# Mutating a nanobody against a YceI-like protein

The target is a YceI-like domain-containing protein from Bacteroidota.

Target sequence: MNIRTLLFLLTFVPSQEKVRWVAKGGTLKVDGTTNVNKFSCQAKDYHHPDTLTFYPAPQSVLMSGCVKLPVMSFDCMNGAMTDGLRKALHAKEFPRLSITFLSLEKYPVLKSAEENIRGMVNIEMAGVSKKVTVNYRVFMDDQQVIHLIGNQTILFTSFGLTPPRKLGGMIRADDQLQVEFHISFVIVSDP

Starting nanobody (VHH), numbered sequentially along the chain: QVQLVESGGALVQPGGSLRLSCAASGFTVRSSFMRWYRQAPGKEREWVANISDGDGSTSYEDSVKGRFTISRDDARNTVYLQMNSLKPEDTAVYYCAAVLPRKGSSDDTEYYWGQGTQVTVSS

Predicted structure:
Amino acid sequence: MNIRTLLFLLTFVPSQEKVRWVAKGGTLKVDGTTNVNKFSCQAKDYHHPDTLTFYPAPQSVLMSGCVKLPVMSFDCMNGAMTDGLRKALHAKEFPRLSITFLSLEKYPVLKSAEENIRGMVNIEMAGVSKKVTVNYRVFMDDQQVIHLIGNQTILFTSFGLTPPRKLGGMIRADDQLQVEFHISFVIVSDP
Amino acid sequence: QVQLVESGGALVQPGGSLRLSCAASGFTVRSSFMRWYRQAPGKEREWVANISDGDGSTSYEDSVKGRFTISRDDARNTVYLQMNSLKPEDTAVYYCAAVLPRKGSSDDTEYYWGQGTQVTVSS
């Protein structure tokens, strides 16, 4: 089934038919600033074969699927910064974070040219759940792999957290974090 | 002064239900992250549920999802924990907590705790 047929089905077919994407890999990156420098942390090697399922609806596309990852998997390429992030996220008390995919404004056409599509996710981190609008860049590459790249700014304080601090508060991270996730998928037929 | 007072703990049979209350004063629950924690004998205190400031989004620890519901009454400045389908492993002292900005600091937050209320689930 090609993508054009799938998009047509999403607009005219009962909700019982669905499309599935299986994750092949991905990264979650957070970039931030302190009063003295910049930092970048990544959770690499997201390799769990989670499935995104897309459900047709009259004027949107509903989704199900969740990505969960250990907070301990973040690496800021600096031991002190990595420990600072884990402490700021209260990793002992809240060892996992999750991104639940809720909706897209439309199903992507999936050409080599990127599309910009808005969607909604639920981010659960440090015991706080927030629905967030995400702007996606979506395309399919020459190997038929789908790339879903989402960007969003979040605040530590929006999750009831304090930005990381070092040297007794002399070095302080800004409240804003730039979050990017990049997950690759393949389309999977019904089993 | 910030004060949290829990109530509603009791002895119940497995499968039973309880509703815990946390009356707050000195701050507004709607403007705060409000949480329930619990501590069983010999164990570390663990997070159970959160209700966020503003829109009141909720989240739960995995072992209580679908059985427990956190809610708040903004007019009474009170937070609740409805506990259904109770199990012996839910036996613990339950604590209400508020996460508030620390006065006179930049972006620091600080936890305020109630005294706790005992929940015992026993056949």
């Amino acid at each position: 089934m090609n993508i054009r047929t799938l998009l047509f089905l999403l607009t005219f077919v009962p909700s019982q038919e669905k499309v599935r994407w299986v994750a092949k890999g991905g990264t979650l990156k957070v970039d931030g600033t302190t009063n003295v420098n910049k930092f970048s942390c990544q959770a690499k090697d997201y390799h769990h074969p989670d499935t995104l399922t897309f459900y047709p609806a009259p004027q949107s596309v509903l989704m199900s699927g969740c990505v969960k990852l250990p907070v301990m998997s973040f690496d800021c390429m600096n031991g002190a910064m990595t420990d600072g992030l884990r402490k700021a996220l209260h990793a002992k008390e809240f060892p996992r974070l999750s991104i639940t995919f809720l909706s897209l404004e439309k199903y992507p056409v999936l050409k080599s040219a990127e599309e910009n599509i808005r969607g909604m996710v639920n981010i659960e981190m440090a015991g706080v759940s927030k629905k967030v609008t995400v702007n996606y860049r979506v395309f399919m590459d020459d190997q038929q792999v789908i790339h879903l790249i989402g960007n969003q700014t979040i605040l530590f304080t929006s999750f009831g957290l304090t930005p990381p601090r070092k040297l007794g508060g002399m070095i302080r991270a800004d409240d804003q974090l730039q979050v990017e996730f990049h997950i690759s998928f393949v389309i999977v037929s019904d089993p | 002064q910030v004060q949290l007072v829990e109530s509603g703990g009791a002895l119940v049979q497995p499968g039973g239900s309880l509703r815990l209350s946390c009356a707050a004063s000195g701050f507004t629950v709607r403007s705060s992250f409000m949480r329930w924690y619990r501590q069983a004998p010999g164990k570390e205190r663990e997070w159970v549920a959160n209700i966020s400031d503003g829109d009141g989004s909720t989240s739960y620890e995995d072992s209580v999802k679908g059985r427990f519901t956190i809610s708040r009454d903004d007019a009474r400045n009170t937070v609740y924990l409805q506990m259904n389908s109770l199990k012996p492993e839910d036996t613990a002292v339950y604590y209400c907590a508020a996460v508030l900005p620390r006065k006179g600091s930049s972006d620091d937050t600080e936890y305020y705790w109630g005294q706790g209320t005992q929940v015992t689930v026993s056949s």

Every structure and outcome here is a computed prediction, with no binding measurement behind it.

## F33R + N50D

Q: Binder F33, in CDR1, rests against target V128, F159 and G160, while binder N50, in CDR2, hydrogen-bonds to the target's G127 backbone. What does F33R + N50D do?

A: The modelled interface deteriorates sharply, with no reliable placement. Charged side chains probably suit this uncharged patch poorly. The starting design remains the parent sequence, on which the next candidate is built.

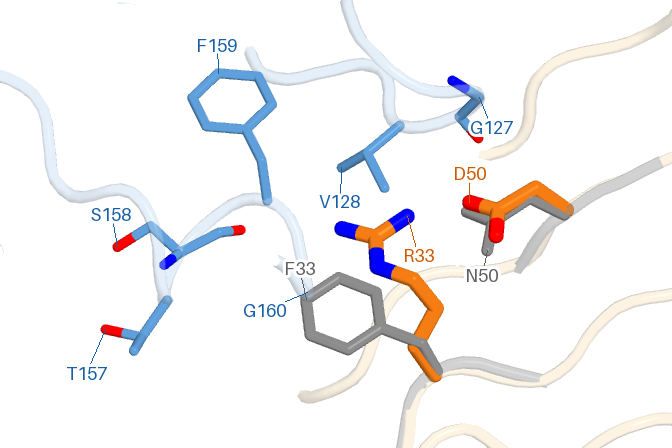
F33R + N50D overlaid on the parent pose near target G127, V128 and F159, with old side chains gray, new ones orange and target residues blue. Dashes in these pictures mark polar contacts in a single prediction; the discussion ignores those that don't recur across predictions.

## F33E + R35L + N50L + S106Y

Q: Binder R35, in CDR1, hydrogen-bonds to the target's A126 backbone, whereas binder S106, in CDR3, has no lasting contact. What if they change alongside F33 and N50?

A: This candidate scores far below the parent sequence and cannot be placed confidently. Leucine side chains cannot form hydrogen bonds, and glutamate is a poor substitute for an aromatic ring, so several losses may add up.

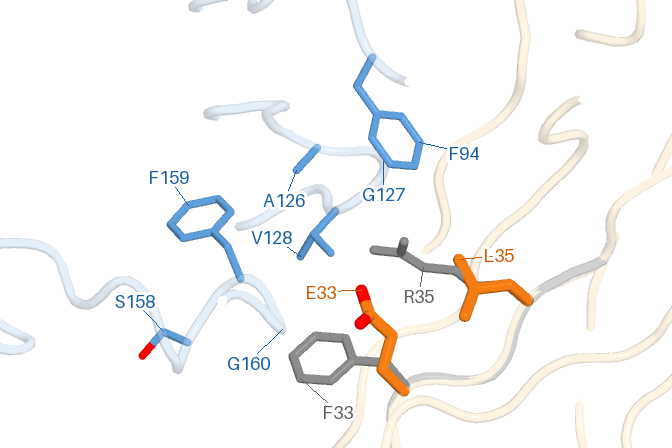
F33E + R35L overlaid on the parent pose near target A126, V128 and F159.

## R35S + T58G

Q: Binder R35 reaches target A126, and binder T58 only grazes target S129. Can both be shortened?

A: Binding is predicted to be much worse, and the pose is uncertain. Serine is probably too short to reach the target backbone, though glycine may also loosen CDR2.

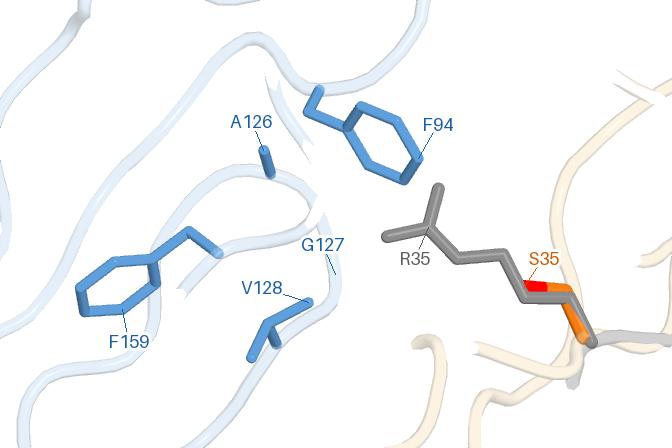
R35S overlaid on the parent pose near target F94, A126 and G127.

## R35Y + S106W

Q: Aromatic rings replace binder R35, the partner of target A126, and the unengaged binder S106. How does the candidate fare?

A: It underperforms heavily in silico, yielding no dependable pose. Tyrosine may be unable to mimic the flexible reach of arginine toward a backbone carbonyl, but the bulky tryptophan could also contribute.

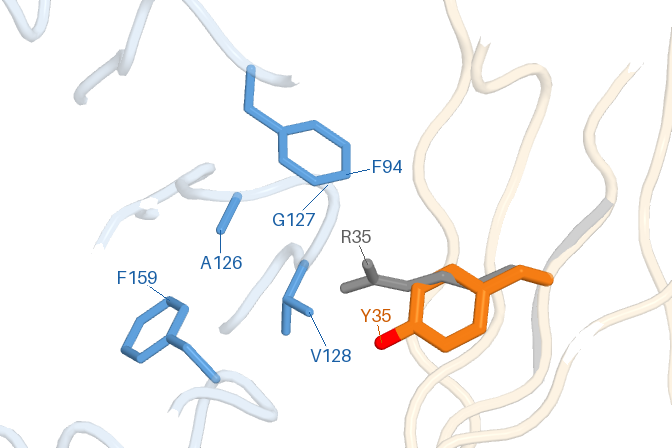
R35Y overlaid on the parent pose near target F94, A126 and G127.

## F33Q + R35L + S57N + D108N

Q: Binder D108 touches target T162 and forms a salt bridge with target R165; binder S57 brushes target S129. What follows when both become asparagine and the CDR1 contacts F33 and R35 also change?

A: By the model, the nanobody is far less likely to bind, and its position is unresolved. Losing a ring, a hydrogen-bond donor and a salt-bridging charge plausibly weakens separate parts of the interface at once.

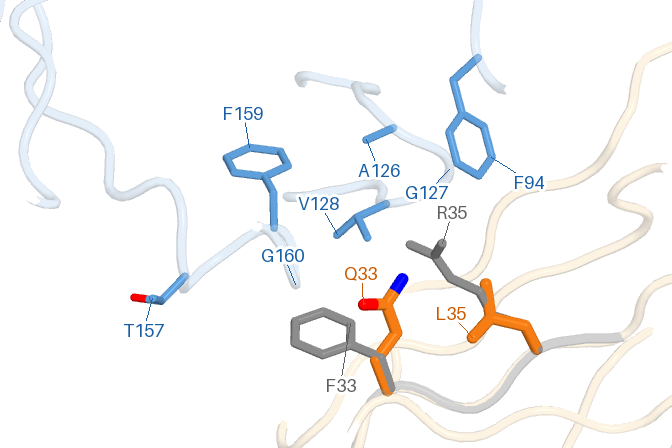
F33Q + R35L overlaid on the parent pose near target A126, V128 and F159.

## N50G + S52T + D107Y + T109S

Q: In the binder, N50 bonds to target G127, S52 skims target V128 and S129, D107 leans on target P163, and T109 hydrogen-bonds to target T162. What comes of replacing all four?

A: The candidate scores far below the parent sequence. With no trustworthy pose and changes in both CDR2 and CDR3, the contacts cannot single out a cause.

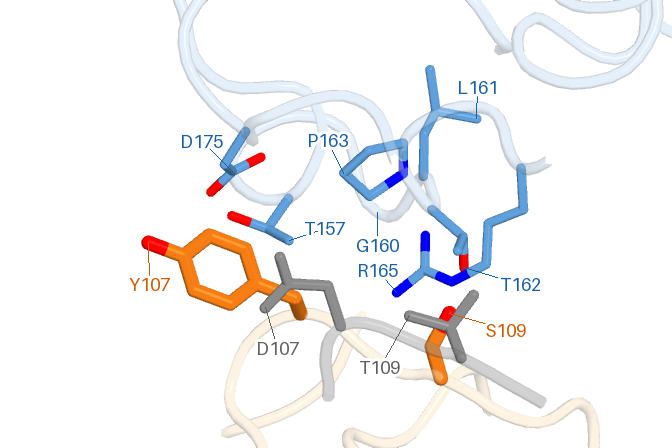
D107Y + T109S overlaid on the parent pose near target T162, P163 and R165.

## N50Y + D107Y

Q: Binder N50 sits against target G127, and binder D107 against target P163. How does tyrosine do at both positions?

A: Predicted binding is much worse, and no clear complex emerges. Both positions face target loops, where a large ring may crowd the backbone; either mutation could be responsible.

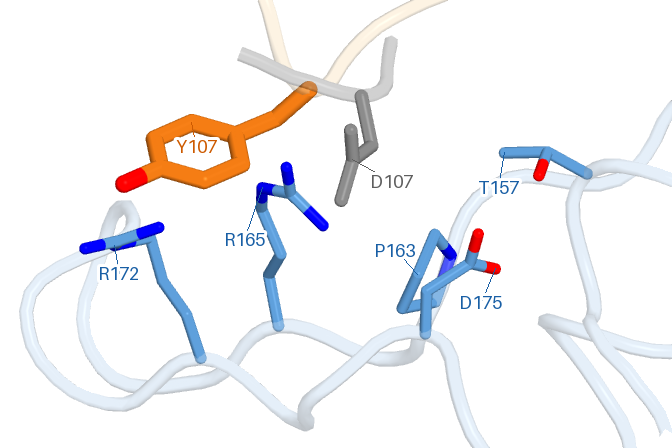
D107Y overlaid on the parent pose near target P163, R165 and D175.

## S106P + D107Y + D108E + T109I

Q: This stretch of the binder's CDR3 meets target T162, P163 and R165 through positions 107 to 109. What happens when it is rewritten?

A: The modelled interface deteriorates greatly, leaving the pose in doubt. Proline restricts the backbone and the other replacements add bulk, so the loop may no longer lie along the target.

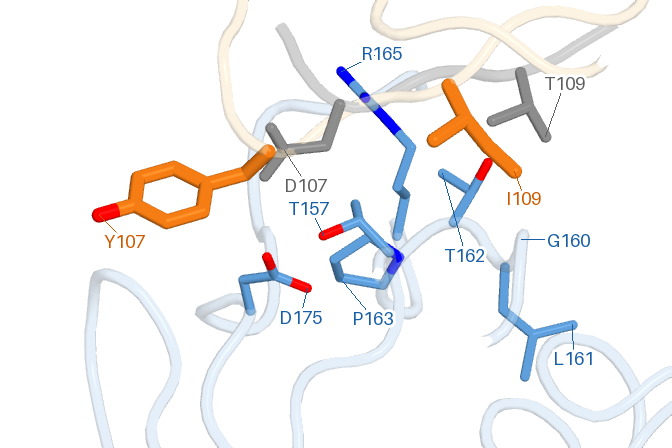
D107Y + T109I with target G160, T162, P163 and R165.

## N50E + S52F + S59T + S106R

Q: Binder S59 touches target E124 and, like binder N50, hydrogen-bonds to the target's G127 backbone. What if both grow, along with the binder's lightly engaged S52 and free S106?

A: This candidate underperforms by a wide margin in silico and has no reliable placement. Larger CDR2 side chains may block a close approach to the target strand. The starting design is still the parent sequence.

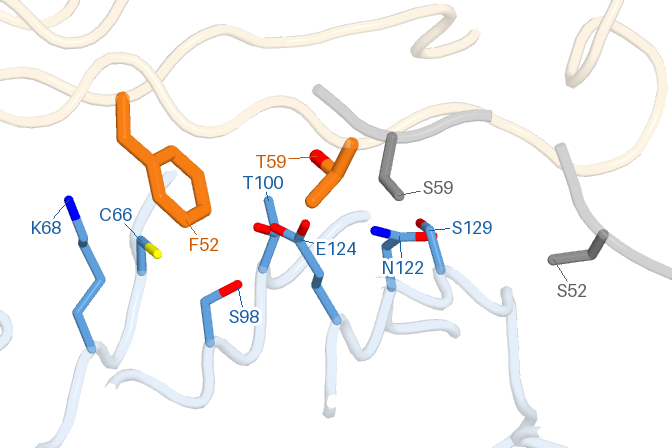
S59T + S52F with target N122, E124 and S129.

## N50G + P101Q + R102P + T109V

Q: Binder N50 and T109 hydrogen-bond to target G127 and T162, respectively, while binder P101 and R102 in CDR3 have no consistent partners. What is the effect of these four mutations?

A: The modelled interface improves greatly, and this candidate becomes the parent sequence. Binder Q101 hydrogen-bonds to the backbone of T157 in a target helix, and binder P102 packs against the same residue. Binder V109 lies on target G160 and L161, keeping the backbone hydrogen bond to T162.

Binder G50 hardly touches target G127, but binder S52 gains a bond to the target's S129 backbone, and binder F33 reaches target K130. The added CDR3 contacts plausibly drive the gain, although no mutation is tested alone. N50G also appears in an earlier losing candidate, so it does not decide the outcome by itself.

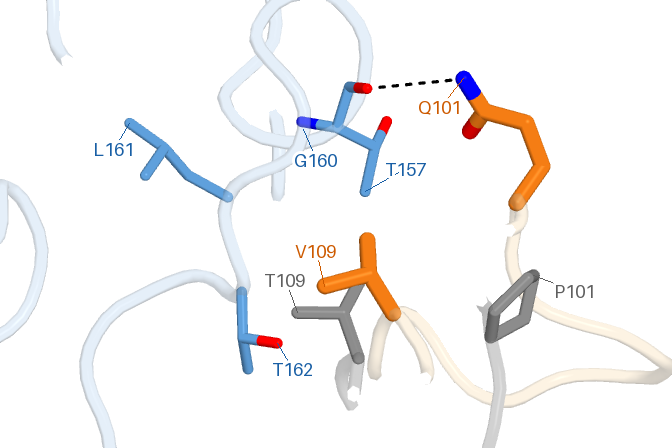
T109V + P101Q with target T157, G160, L161 and T162.

## V99I + Q101R

Q: In the binder's CDR3, V99 rests on target G160 and Q101 bonds to the target's T157 backbone. How do longer side chains compare?

A: The candidate is predicted to bind better, and both mutations join the parent sequence. Binder I99 keeps the contact with target G160, while binder R101 both hydrogen-bonds to and packs against target T157. Fuller packing here may outweigh what the framework loses at target E93: a hydrogen bond from binder Y37 and a contact from binder W47.

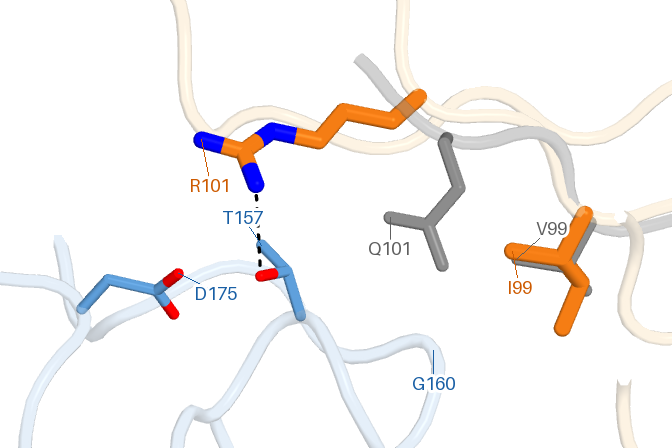
Q101R + V99I with target T157, G160 and D175.

## D108S + V109S

Q: Binder D108 pairs with target R165, and binder V109 covers target G160 and L161. What does serine do in their place?

A: By the model, binding becomes far less likely. Binder S108 loses the salt bridge and only grazes target T162; binder S109 keeps its backbone bond but loses the packing. Binder F33 and D107 also part from target K130 and P163, respectively.

The binder regains its Y37 bond to target E93, and its D107 no longer sits near the like-charged target D175. Those changes apparently cannot offset the missing charge pair and nonpolar surface.

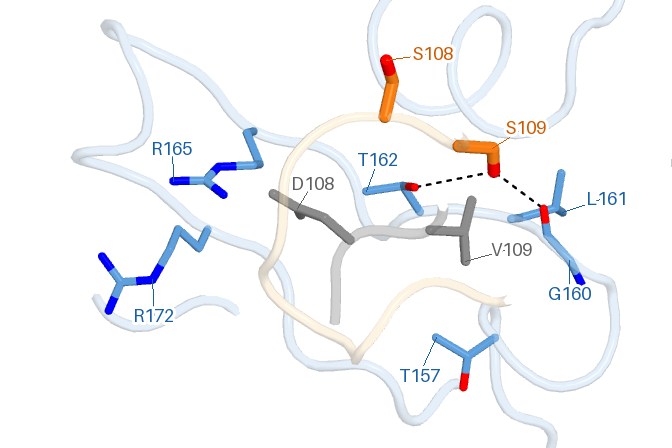
V109S + D108S with target G160, L161, T162 and R165.

## F33G + R101S + D108N + V109L

Q: Binder F33 now spans target V128, K130 and S158 to G160. What if it changes together with the binder residues holding target T157 (R101), R165 (D108) and L161 (V109)?

A: The result scores far below the parent sequence, with no convincing pose. Glycine probably leaves a gap where the ring sat, and the accompanying losses prevent any separate judgment of leucine.

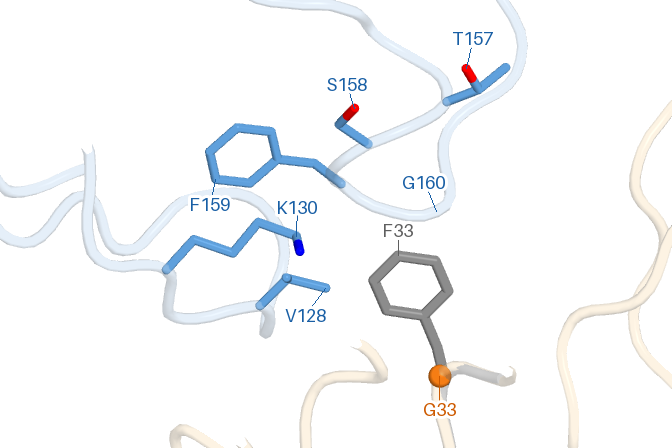
F33G overlaid on the parent pose near target V128, K130 and F159.

## S52I + R101P + D107Y + V109T

Q: Binder S52 and R101 hydrogen-bond to target S129 and T157. Binder D107 touches target P163 and D175, and binder V109 touches target G160 and L161. How does this set of replacements perform?

A: It underperforms severely in silico, and the model settles on no firm pose. Isoleucine and proline cannot supply the side-chain hydrogen bonds, which may explain part of the drop. Every candidate carrying D107Y fares poorly, but always with other mutations present.

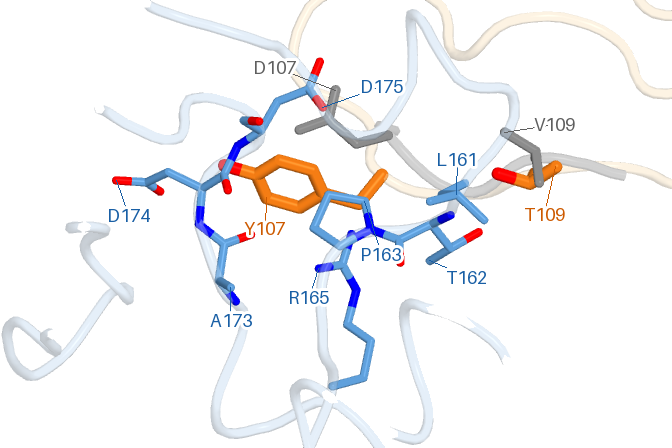
D107Y + V109T overlaid on the parent pose near target L161, P163 and D175.

## F33Y + S57M + T58V + R101K

Q: Binder F33 covers the patch around target F159, binder S57 and more faintly T58 touch target S129, and binder R101 holds target T157. What happens when all four change?

A: The modelled interface deteriorates sharply, and the nanobody adopts a different pose. Binder Y33 contacts only target G160, while the other three new residues find no stable partners. Tyrosine's hydroxyl may fit poorly where phenylalanine packs, although its effect is not isolated.

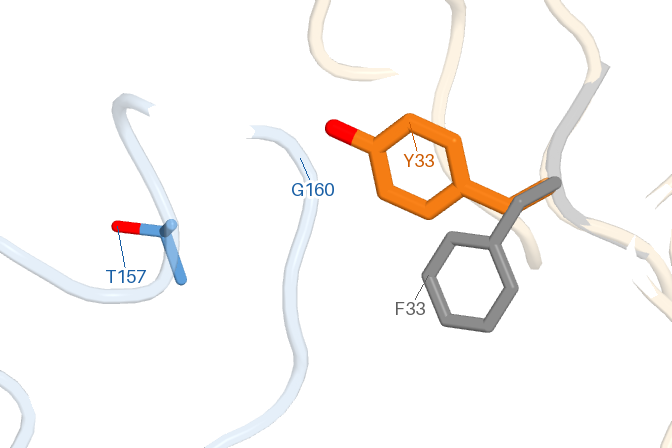
F33Y near target T157 and G160, with the parent binder overlaid on the new pose.

## F33Y + S59P + I99T + R101S

Q: Binder F33 and I99 both meet target G160, binder S59 bonds to the target's G127 backbone, and binder R101 bonds to target T157. Where does this combination rank?

A: It scores far below the parent sequence and lacks a credible pose. Proline removes the serine hydroxyl and may distort CDR2, while more polar residues at binder positions 33 and 99 probably weaken the packing.

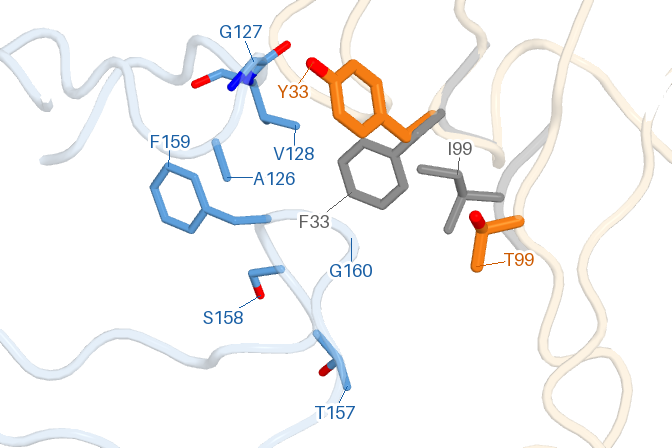
F33Y + I99T overlaid on the parent pose near target V128, F159 and G160.

## S52T + D53P + S57G + D108E

Q: Binder S52 and S57 engage target S129, while binder D53 and D108 form salt bridges with target K130 and R165. What do these mutations change?

A: The candidate is predicted to bind worse, so the parent sequence stays. Binder T52 keeps the bond to target S129 and adds packing on V128, but binder G57 makes only a glancing contact. Binder P53 and F33 lose target K130, and binder E108 touches target T162 without bridging to R165. The missing salt bridges are a likely cause, suggesting that length matters as well as charge at position 108.

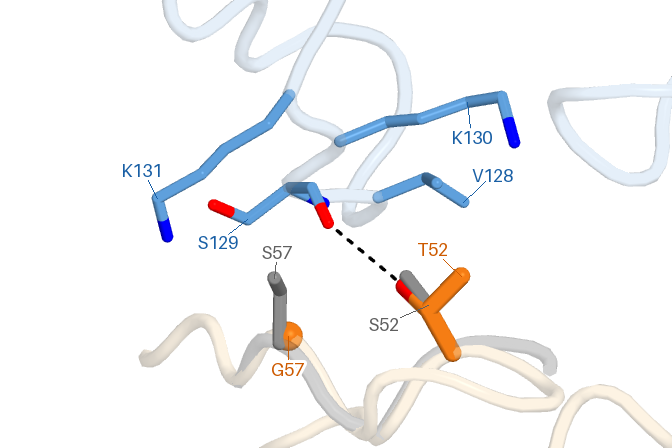
S52T + S57G with target V128, S129, K130 and K131.

## The best design and what the target favors

The best design carries N50G + V99I + P101R + R102P + T109V relative to the start. It scores far above the starting design, and its interface is predicted with confidence.

Final sequence: QVQLVESGGALVQPGGSLRLSCAASGFTVRSSFMRWYRQAPGKEREWVAGISDGDGSTSYEDSVKGRFTISRDDARNTVYLQMNSLKPEDTAVYYCAAILRPKGSSDDVEYYWGQGTQVTVSS

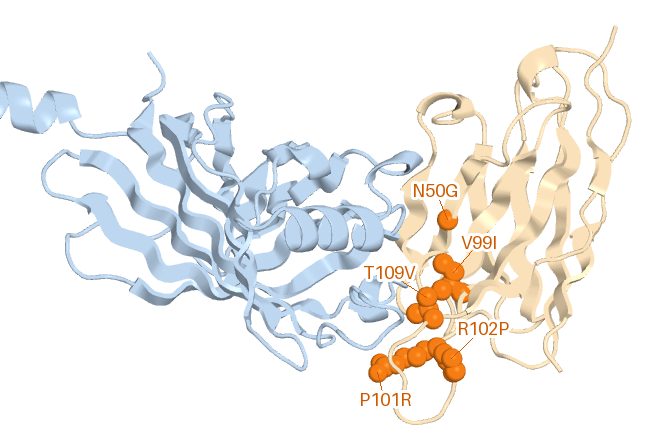
The whole final complex, with the target pale blue, the binder pale orange and side chains that differ from the start as orange spheres.

The predictions favor a nonpolar center: binder F33 across target V128, K130 and S158 to G160, binder I99 on target G160, and binder V109 on target G160 and L161. Beside it, a long hydrogen-bonding side chain, binder R101, suits target T157.

Around that center, they favor hydrogen bonds to the target's backbone, from the binder's long R35 and small S52 and S59 to target A126, S129 and G127, respectively. Aspartates at binder positions 53 and 108 pair with target K130 and R165, and framework W47 rests on target F94 and G127.

Because mutations come in groups, warnings about single positions are inferences. The predictions argue against replacing binder F33 or R35, crowding CDR2 with bulky side chains, putting tyrosine at 107, changing the charge or length of D108, and trading the nonpolar packing at 99 or 109 for small polar residues.